The surface of Nodulation protein S (NodS) from Burkholderiales that this minibinder covers is a patchwork of loops and helix edges, mixing aromatic side chains, exposed backbone and charged groups. The binder lays two helices across it.

Target sequence: MMASLAAAPSPDREGGGERYFDGIYAQDDDPYGLRTRWYERRKRDVLLAALPRPRFRRAFEPGCGAAELSDALAARCDMLMCSDFHPRAVETARARLAHHDHVQVAQRVIPQEWPQAERFDLIVLSEVGYFLSRIDVARVAHCCAATLAADGVLVACDWRPDFEGRCTSTAEVHRVLEGLGLYQVVRHEEDDFLLHVWQRDHRSVAQQEGVR

Starting binder, 73 residues: SERRRRLRAARRAYRRGVRAARREYRRRLRRAERRARETGSDEEVERAYVARGQALYSLFWDYRQEMRRIYSQ

Predicted complex (target, then binder):
């Protein structure tokens, strides 16, 4: 990553995390806004390309925020359930996702309101785990394991640099999820984000598709 | 510029809010931990951690929305 948001000679960008998050919601003619949209688009494209199957039956994305990733995932899912605890985020997500007949958006506090009766063949934890305590990350991991289908895929994608509002490091979030003992399909590590894809199936993508 | 000043003000407000939330939830967690030792139940500690995470996420959400508003002007 990343171009510093060098809107001024001031080096207020030295903190790393703010440069990434500064651009997530930017919409204007600003050249820095255009570069931030590319960073976010590229990150979404990397995540989508890392998925081991072209299509999923029932997917869950808790902590969906403004739902830009959910919007992209919708094309890959027969049914997509999205949630966020923040009512303004839910409102924003509902507006963005309104044209998808197969997408449900709900207000949920995780892990307490995890949809325990559902089974998912895709769970996506994008940019949510580091706002949880270590204990709650462990509980979310348990919820994932309890609701992941026999052919299920778990994805985690998280900003790596530190920032003031972080509760748990990205390294710790991903270590907890690795402890579930699922087969690791992808480890993609950049300076600015860490992406892991795990699945219950122990075969590689090439093995599943008969390429080897 | 006015944009830069508004962005700096938004960042200061965010940082101030995070510090205040951490102080408030540190006190709440200490009290909850004491009560858990007295009662044998961790439920209040668990709720306090969830509430802290929600507060920090909400502060971050509000900060990001304010930045979006400033850039759109």
């Amino acid at each position: 990553m990343m171009a510093s948001l060098a809107a001024a000679p001031s080096p207020d960008r030295e903190g790393g995390g703010e440069r990434y998050f500064d651009g997530i919601y930017a919409q204007d003619d600003d050249p820095y806004g255009l570069r931030t949209r590319w960073y976010e688009r590229r990150k979404r494209d990397v995540l989508l390309a890392a998925l081991p199957r072209p299509r999923f039956r029932r997917a869950f994305e808790p902590g969906c925020g403004a739902a830009e990733l959910s919007d992209a995932l919708a094309a890959r899912c027969d049914m997509l359930m999205c949630s966020d605890f923040h009512p303004r985020a839910v409102e924003t997500a509902r507006a963005r996702l309104a044209h998808h007949d197969h997408v449900q958006v709900a207000q949920r506090v995780i892990p307490q309101e995890w949809p325990q009766a559902e089974r998912f063949d895709l769970i996506v934890l994008s940019e949510v785990g580091y706002f949880l305590s270590r204990i709650d990350v462990a509980r979310v991991a348990h919820c994932c394991a309890a609701t992941l289908a026999a052919d299920g895929v778990l994805v985690a994608c998280d900003w790596r640099p530190d920032f003031e509002g972080r509760c748990t490091s990205t390294a710790e979030v991903h270590r907890v999820l690795e402890g579930l003992g699922l087969y690791q399909v992808v480890r993609h590590e950049e300076d600015d984000f860490l992406l892991h894809v795990w699945q219950r199936d122990h075969r590689s993508v090439a093995q599943q598709e008969g390429v080897r | 510029s006015e944009r830069r000043r508004r962005l700096r003000a938004a960042r200061r407000a965010y940082r101030r809010g995070v510090r205040a939330a951490r102080r408030e939830y540190r006190r709440r967690l200490r009290r909850a931990e004491r009560r858990a030792r007295e009662t044998g139940s961790d439920e209040e500690v668990e709720r306090a951690y969830v509430a802290r995470g929600q507060a920090l996420y909400s502060l971050f959400w509000d900060y990001r929305q304010e930045m979006r508003r400033i850039y759109s002007q």

All the structures and binding effects described here are inferred by computation, and none is measured.

Initially, the binder's first helix runs past target E164 and G165, while its second sets Y57, F60 and W61 against the region around target F85, H86 and F131. Mutations always refer to the binder, and each variant is built on the running best, beginning with this design.

Does the E46A+R64L variant still hold onto the target as well as before? Yes, about as well in the prediction, and the starting design stays. Alanine at 46 gives up a salt bridge to target R139, while leucine at 64, also on the second helix, finds target M2 and L5 where arginine had no steady partner. The binder shifts, and the new hydrophobic contacts may offset the lost charge pairing.

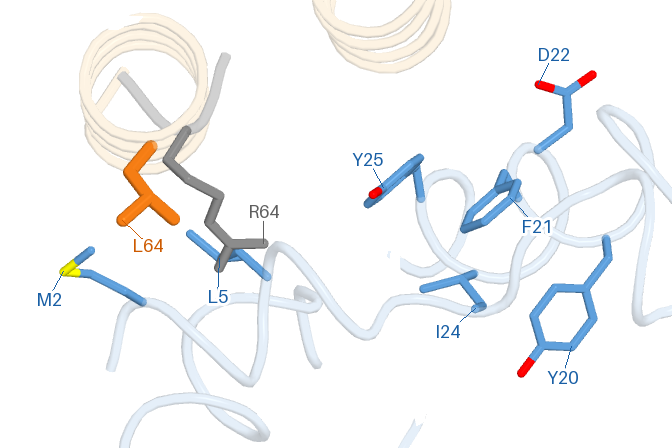
R64L near target M2, L5 and Y20, with the old side chain gray, the new one orange and target residues blue. Each close-up shows one of several predicted models, with close polar atoms joined by dashes; a bond that most other predictions lack is treated as absent in the text.

Does the R52N+Y71L variant hold on more tightly? The prediction says yes, and both mutations are carried forward. These second-helix positions only graze the target: 52 stays near target C167, and 71 moves from target D30 toward Q27. The binder resettles, bringing its L56 against target C167, but such light contacts do not clearly explain the gain.

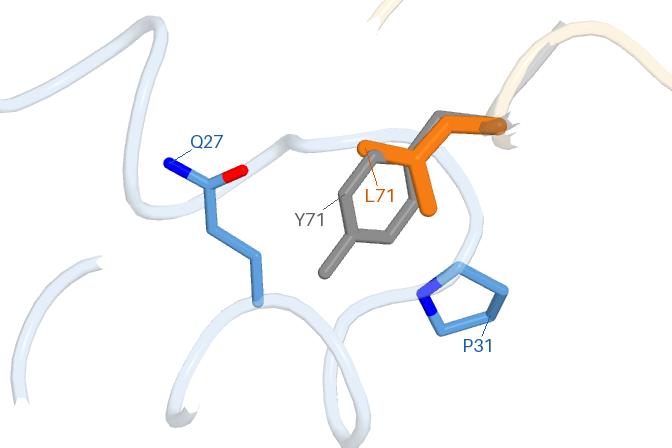
Y71L near target Q27 and P31, with the old binder laid onto the new pose.

What is the expected outcome of R11K+R15V+L56I? Binding is likely impaired relative to the running best. On the first helix, K11 gains contact with target Y25, but valine cannot keep the salt bridges from R15 to target E18 and E164. On the second, I56 trades target C167 for F131. Losing a positive charge beside acidic residues is a plausible cause, though it is not isolated.

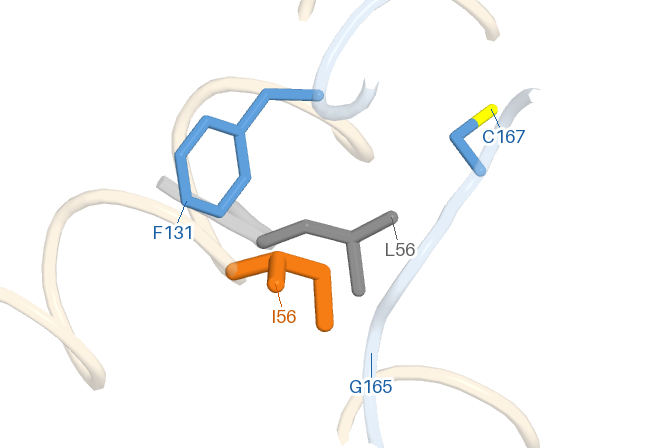
L56I beside target F131, G165 and C167.

Does R11E+Y14L+R15V leave binding unchanged? No, predicted binding drops sharply. Neither E11 nor V15 keeps a steady contact, so the salt bridges of R15 disappear again. Leucine at 14 reaches target L5 but lacks the hydroxyl for tyrosine's hydrogen bond to the target G165 backbone. Binder R22 also loses its backbone bonds, suggesting that the first helix's hold on this loop loosens broadly.

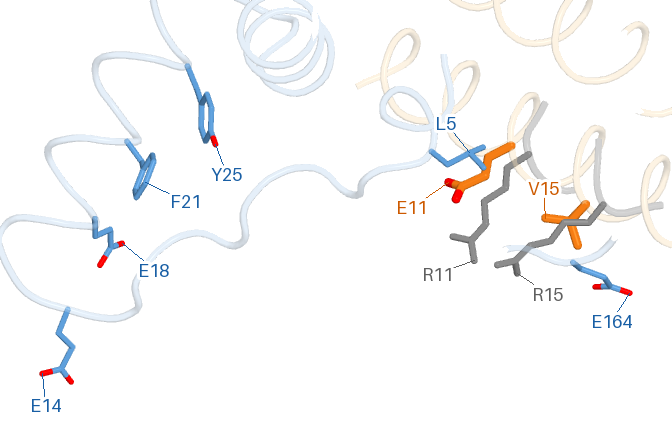
R15V and R11E with target E18, F21 and E164.

Does the R11S+Q54S+R64P variant bind more tightly than the running best? No; predicted binding is far weaker, and the binder cannot be placed reliably. Previously Q54 lay against target F85, R64 had come to pair with target E40, and R11 made only glancing contact. Proline may disrupt the second helix, but there are no dependable new contacts to support that reading.

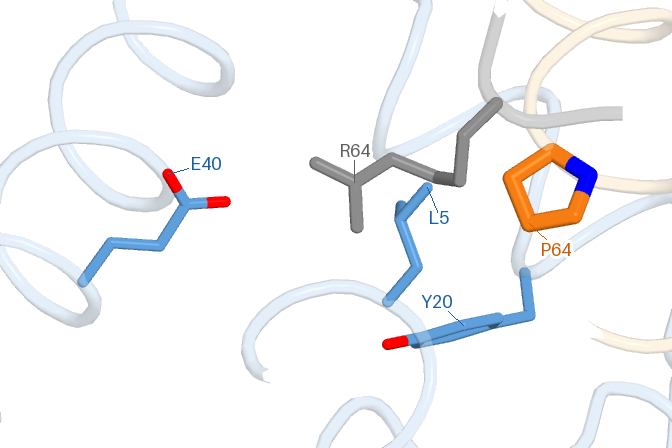
R64P with target L5, Y20 and E40.

Does R22L+Q54H damage binding? It does; computed binding suffers. Histidine at 54 keeps the contact with target F85 and adds V109. Leucine at 22, on the first helix, cannot donate arginine's hydrogen bonds to the backbone of target E164 and R166. As the binder shifts, its Y14 also loses its bond to that loop, and these losses may outweigh the added contact.

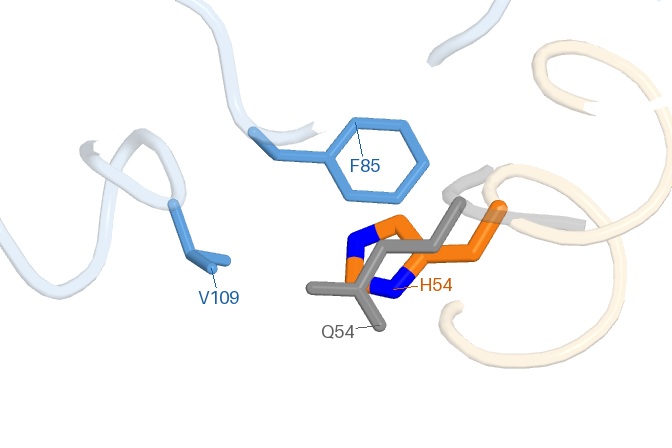
Q54H beside target F85 and V109.

Does the R8E+R19F variant hold on as well as before? Yes, about equally by prediction, so the running best is unchanged. Position 8 has no lasting contact with either charge, and F19 gives up only a faint touch on target E164. These first-helix sites probably tolerate very different chemistry because they lie largely outside the interface.

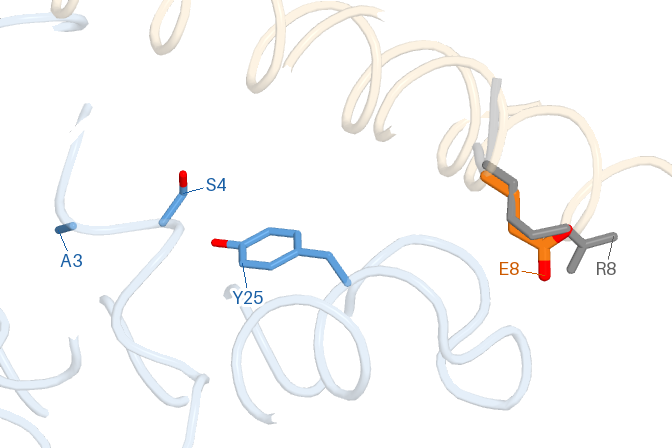
R8E with target A3, S4 and Y25.

Does the V50H+Q54L variant grip the target more tightly? Seemingly yes, as modelled, and it becomes the running best. Valine at 50, on the second helix, simply rested against target Q112; histidine keeps that contact and hydrogen-bonds to both target Q112 and D136. Leucine at 54 offers target F85 a more hydrophobic neighbor than glutamine. Either mutation could contribute, and the gain comes despite the loss of bonds to the target G165 and R166 backbone.

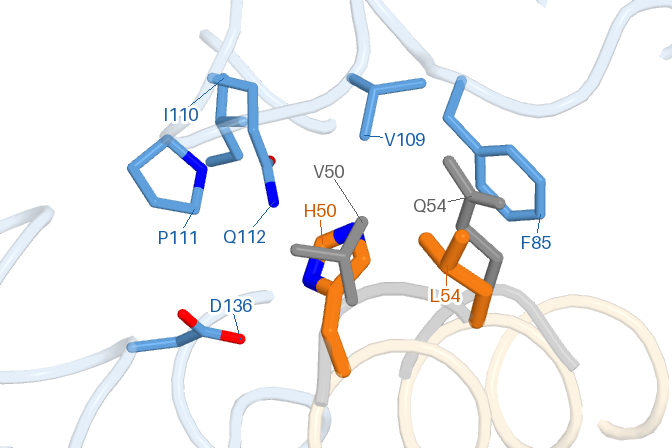
V50H and Q54L with target F85, Q112 and D136.

How is R4Y+D42R+H50Y expected to compare with the running best? Binding is likely much impaired. Tyrosine at 4, on the first helix, exchanges target D28 for D22 and Y25, while loop position 42 remains out of contact. Y50 lies against target V109 and Q112 without histidine's hydrogen bonds, so its longer ring may be a poor fit for this polar site.

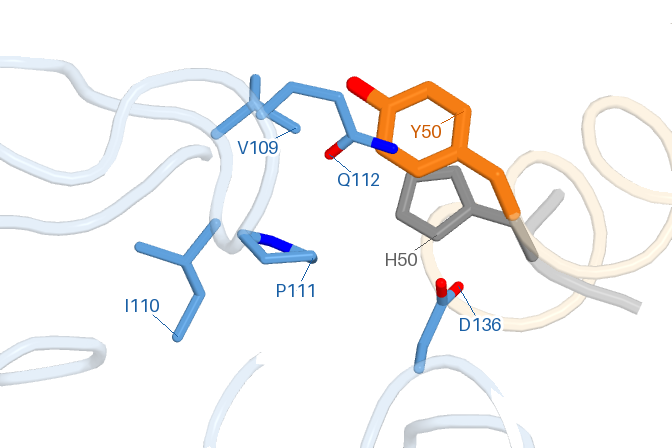
H50Y with target V109, Q112 and D136.

Does R15H+H50Y leave binding as it is? No, computed binding falls a long way. Histidine at 15 replaces the salt bridge to target E164 with a hydrogen bond, and Y50 again forfeits the bonds to target Q112 and D136. The repeat casts suspicion on tyrosine at 50, although the lost charge at 15 may also matter.

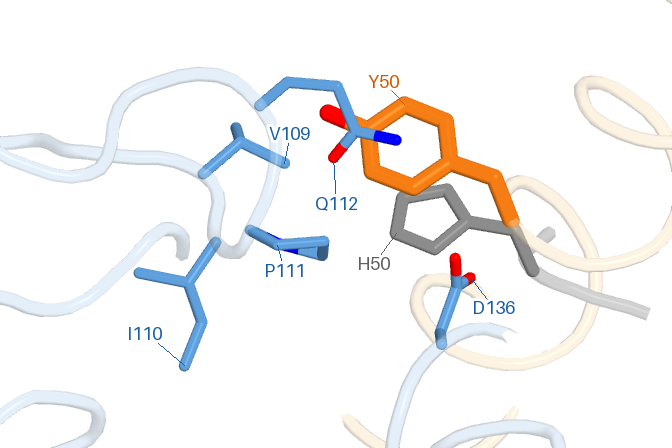
H50Y beside the target stretch from V109 to Q112, and target D136.

Does the Y49R+H50Y+L71R variant bind more tightly than the running best? No; it is predicted to bind far more weakly. Arginine at 49 loses tyrosine's contact with target I135 and brings a positive charge close to target R139. R71 keeps leucine's contacts and adds bonds to the target Q27 and D30 backbone. Y50 once more lacks histidine's hydrogen bonds, making it the common suspect, though it has not been tried alone.

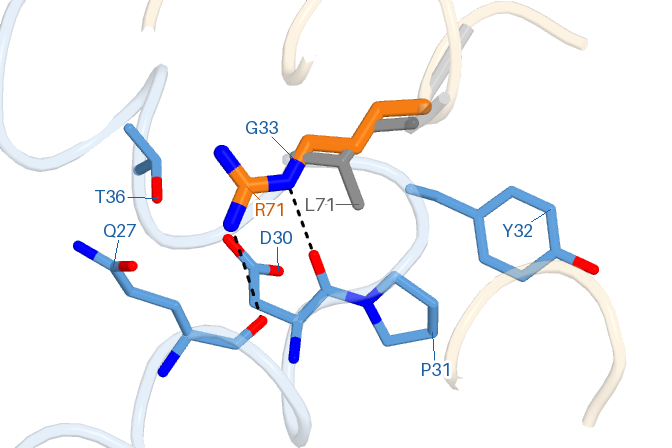
L71R with target Q27, D30, P31, Y32 and G33.

Does L56M+W61F+D62E harm binding? It doesn't; predicted binding improves, and all three second-helix mutations are carried forward. Flexible methionine at 56 reaches target F131 and C167 as well as G165. Phenylalanine at 61 occupies much the same site as tryptophan, around target G65, H86 and A89. Aspartate at 62 only brushed target H86, whereas the longer glutamate hydrogen-bonds to it and forms a salt bridge with target R88. Better reach may explain the gain, but the credit cannot be divided.

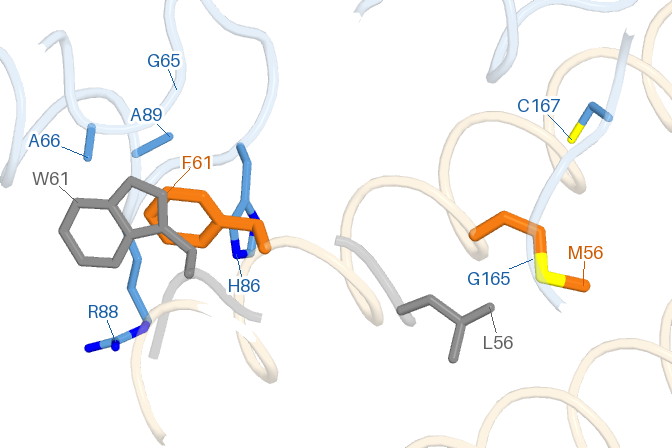
W61F and L56M with target G65, H86, R88, G165 and C167.

Does the E2Y+L71K variant still hold on as well? Yes, its modelled hold is about the same, and the running best stays. Position 2, at the start of the first helix, engages nothing either way. Lysine at 71 extends leucine's contact with target G33 to P31 and Y32, apparently with little net benefit at this edge.

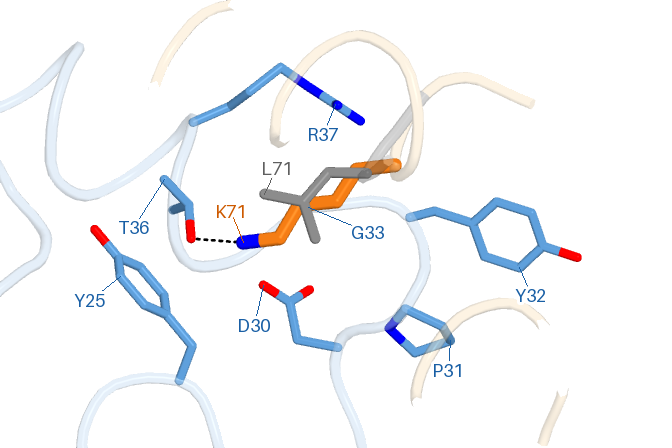
L71K near target P31, Y32 and G33.

Does the G53I+F60Y+S72W variant hold on more tightly? Seemingly not; its predicted grip loosens greatly. All three enlarge second-helix residues. I53 presses against target F131, L132 and C167, where glycine hardly made contact. Y60 keeps target F131 but swaps M2 and L5 for F163, and W72 newly meets target Y32, G33 and R37. The binder shifts and its E46 and Y49 lose target I135, suggesting that the added bulk disturbs the fit.

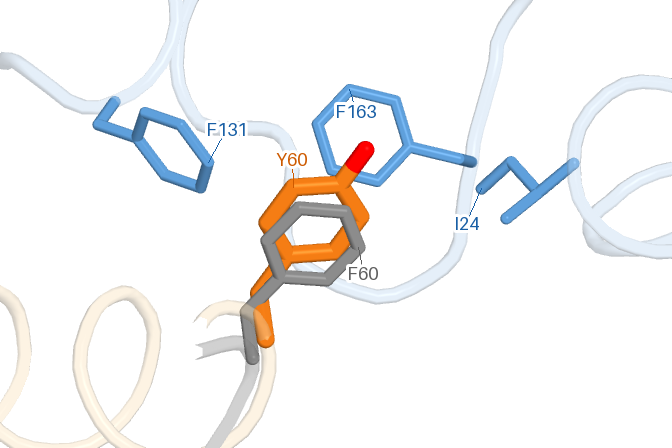
F60Y with target I24, F131 and F163, the old binder laid onto the new pose.

What outcome is expected for H50V+N52R+L54Q? Binding is likely impaired relative to the running best. Each mutation restores a starting residue. V50 loses the hydrogen bonds to target Q112 and D136, while position 52 still only skims target C167 and Q54 still meets target F85. The contacts point to histidine as the main loss, without isolating it.

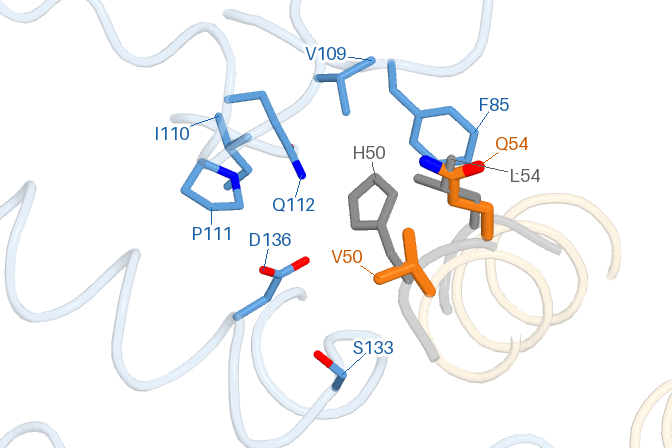
H50V and L54Q with target F85, Q112, S133 and D136.

The overall best carries V50H+R52N+Q54L+L56M+W61F+D62E+Y71L. It is predicted to bind far better than the start, with a confidently modelled interface.

Final sequence: SERRRRLRAARRAYRRGVRAARREYRRRLRRAERRARETGSDEEVERAYHANGLAMYSLFFEYRQEMRRILSQ

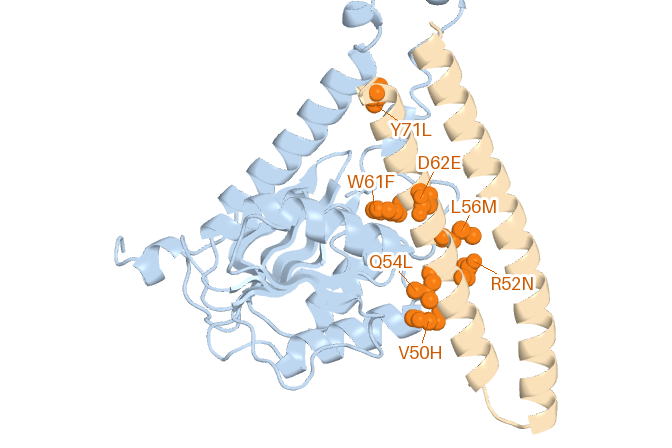
The whole final complex, with the target pale blue, the binder pale orange and side chains that differ from the start as orange spheres.

The predictions favor a second helix with a hydrophobic center: L54 against target F85, M56 and F60 against target F131, Y57 spanning both rings and bonding to target D84, and F61 near target H86 and A89. Around it they favor polar side chains of suitable reach, with H50 bonding to target Q112 and D136, and E46, E62 and R64 pairing with target R139, R88 and E40 respectively. On the first helix, they favor keeping arginines at 15 and 22 for the side chain and backbone of target E164.

Binder positions 2, 8 and 19 appear tolerant. Variants predicted to bind less well include those with tyrosine at 50, arginine at 49 beside target R139, proline at 64, or extra bulk at 53, 60 and 72 together. Since every mutation comes with others, these are inferences, but they suggest that complementary charge and fit matter more here than simply touching more of the target.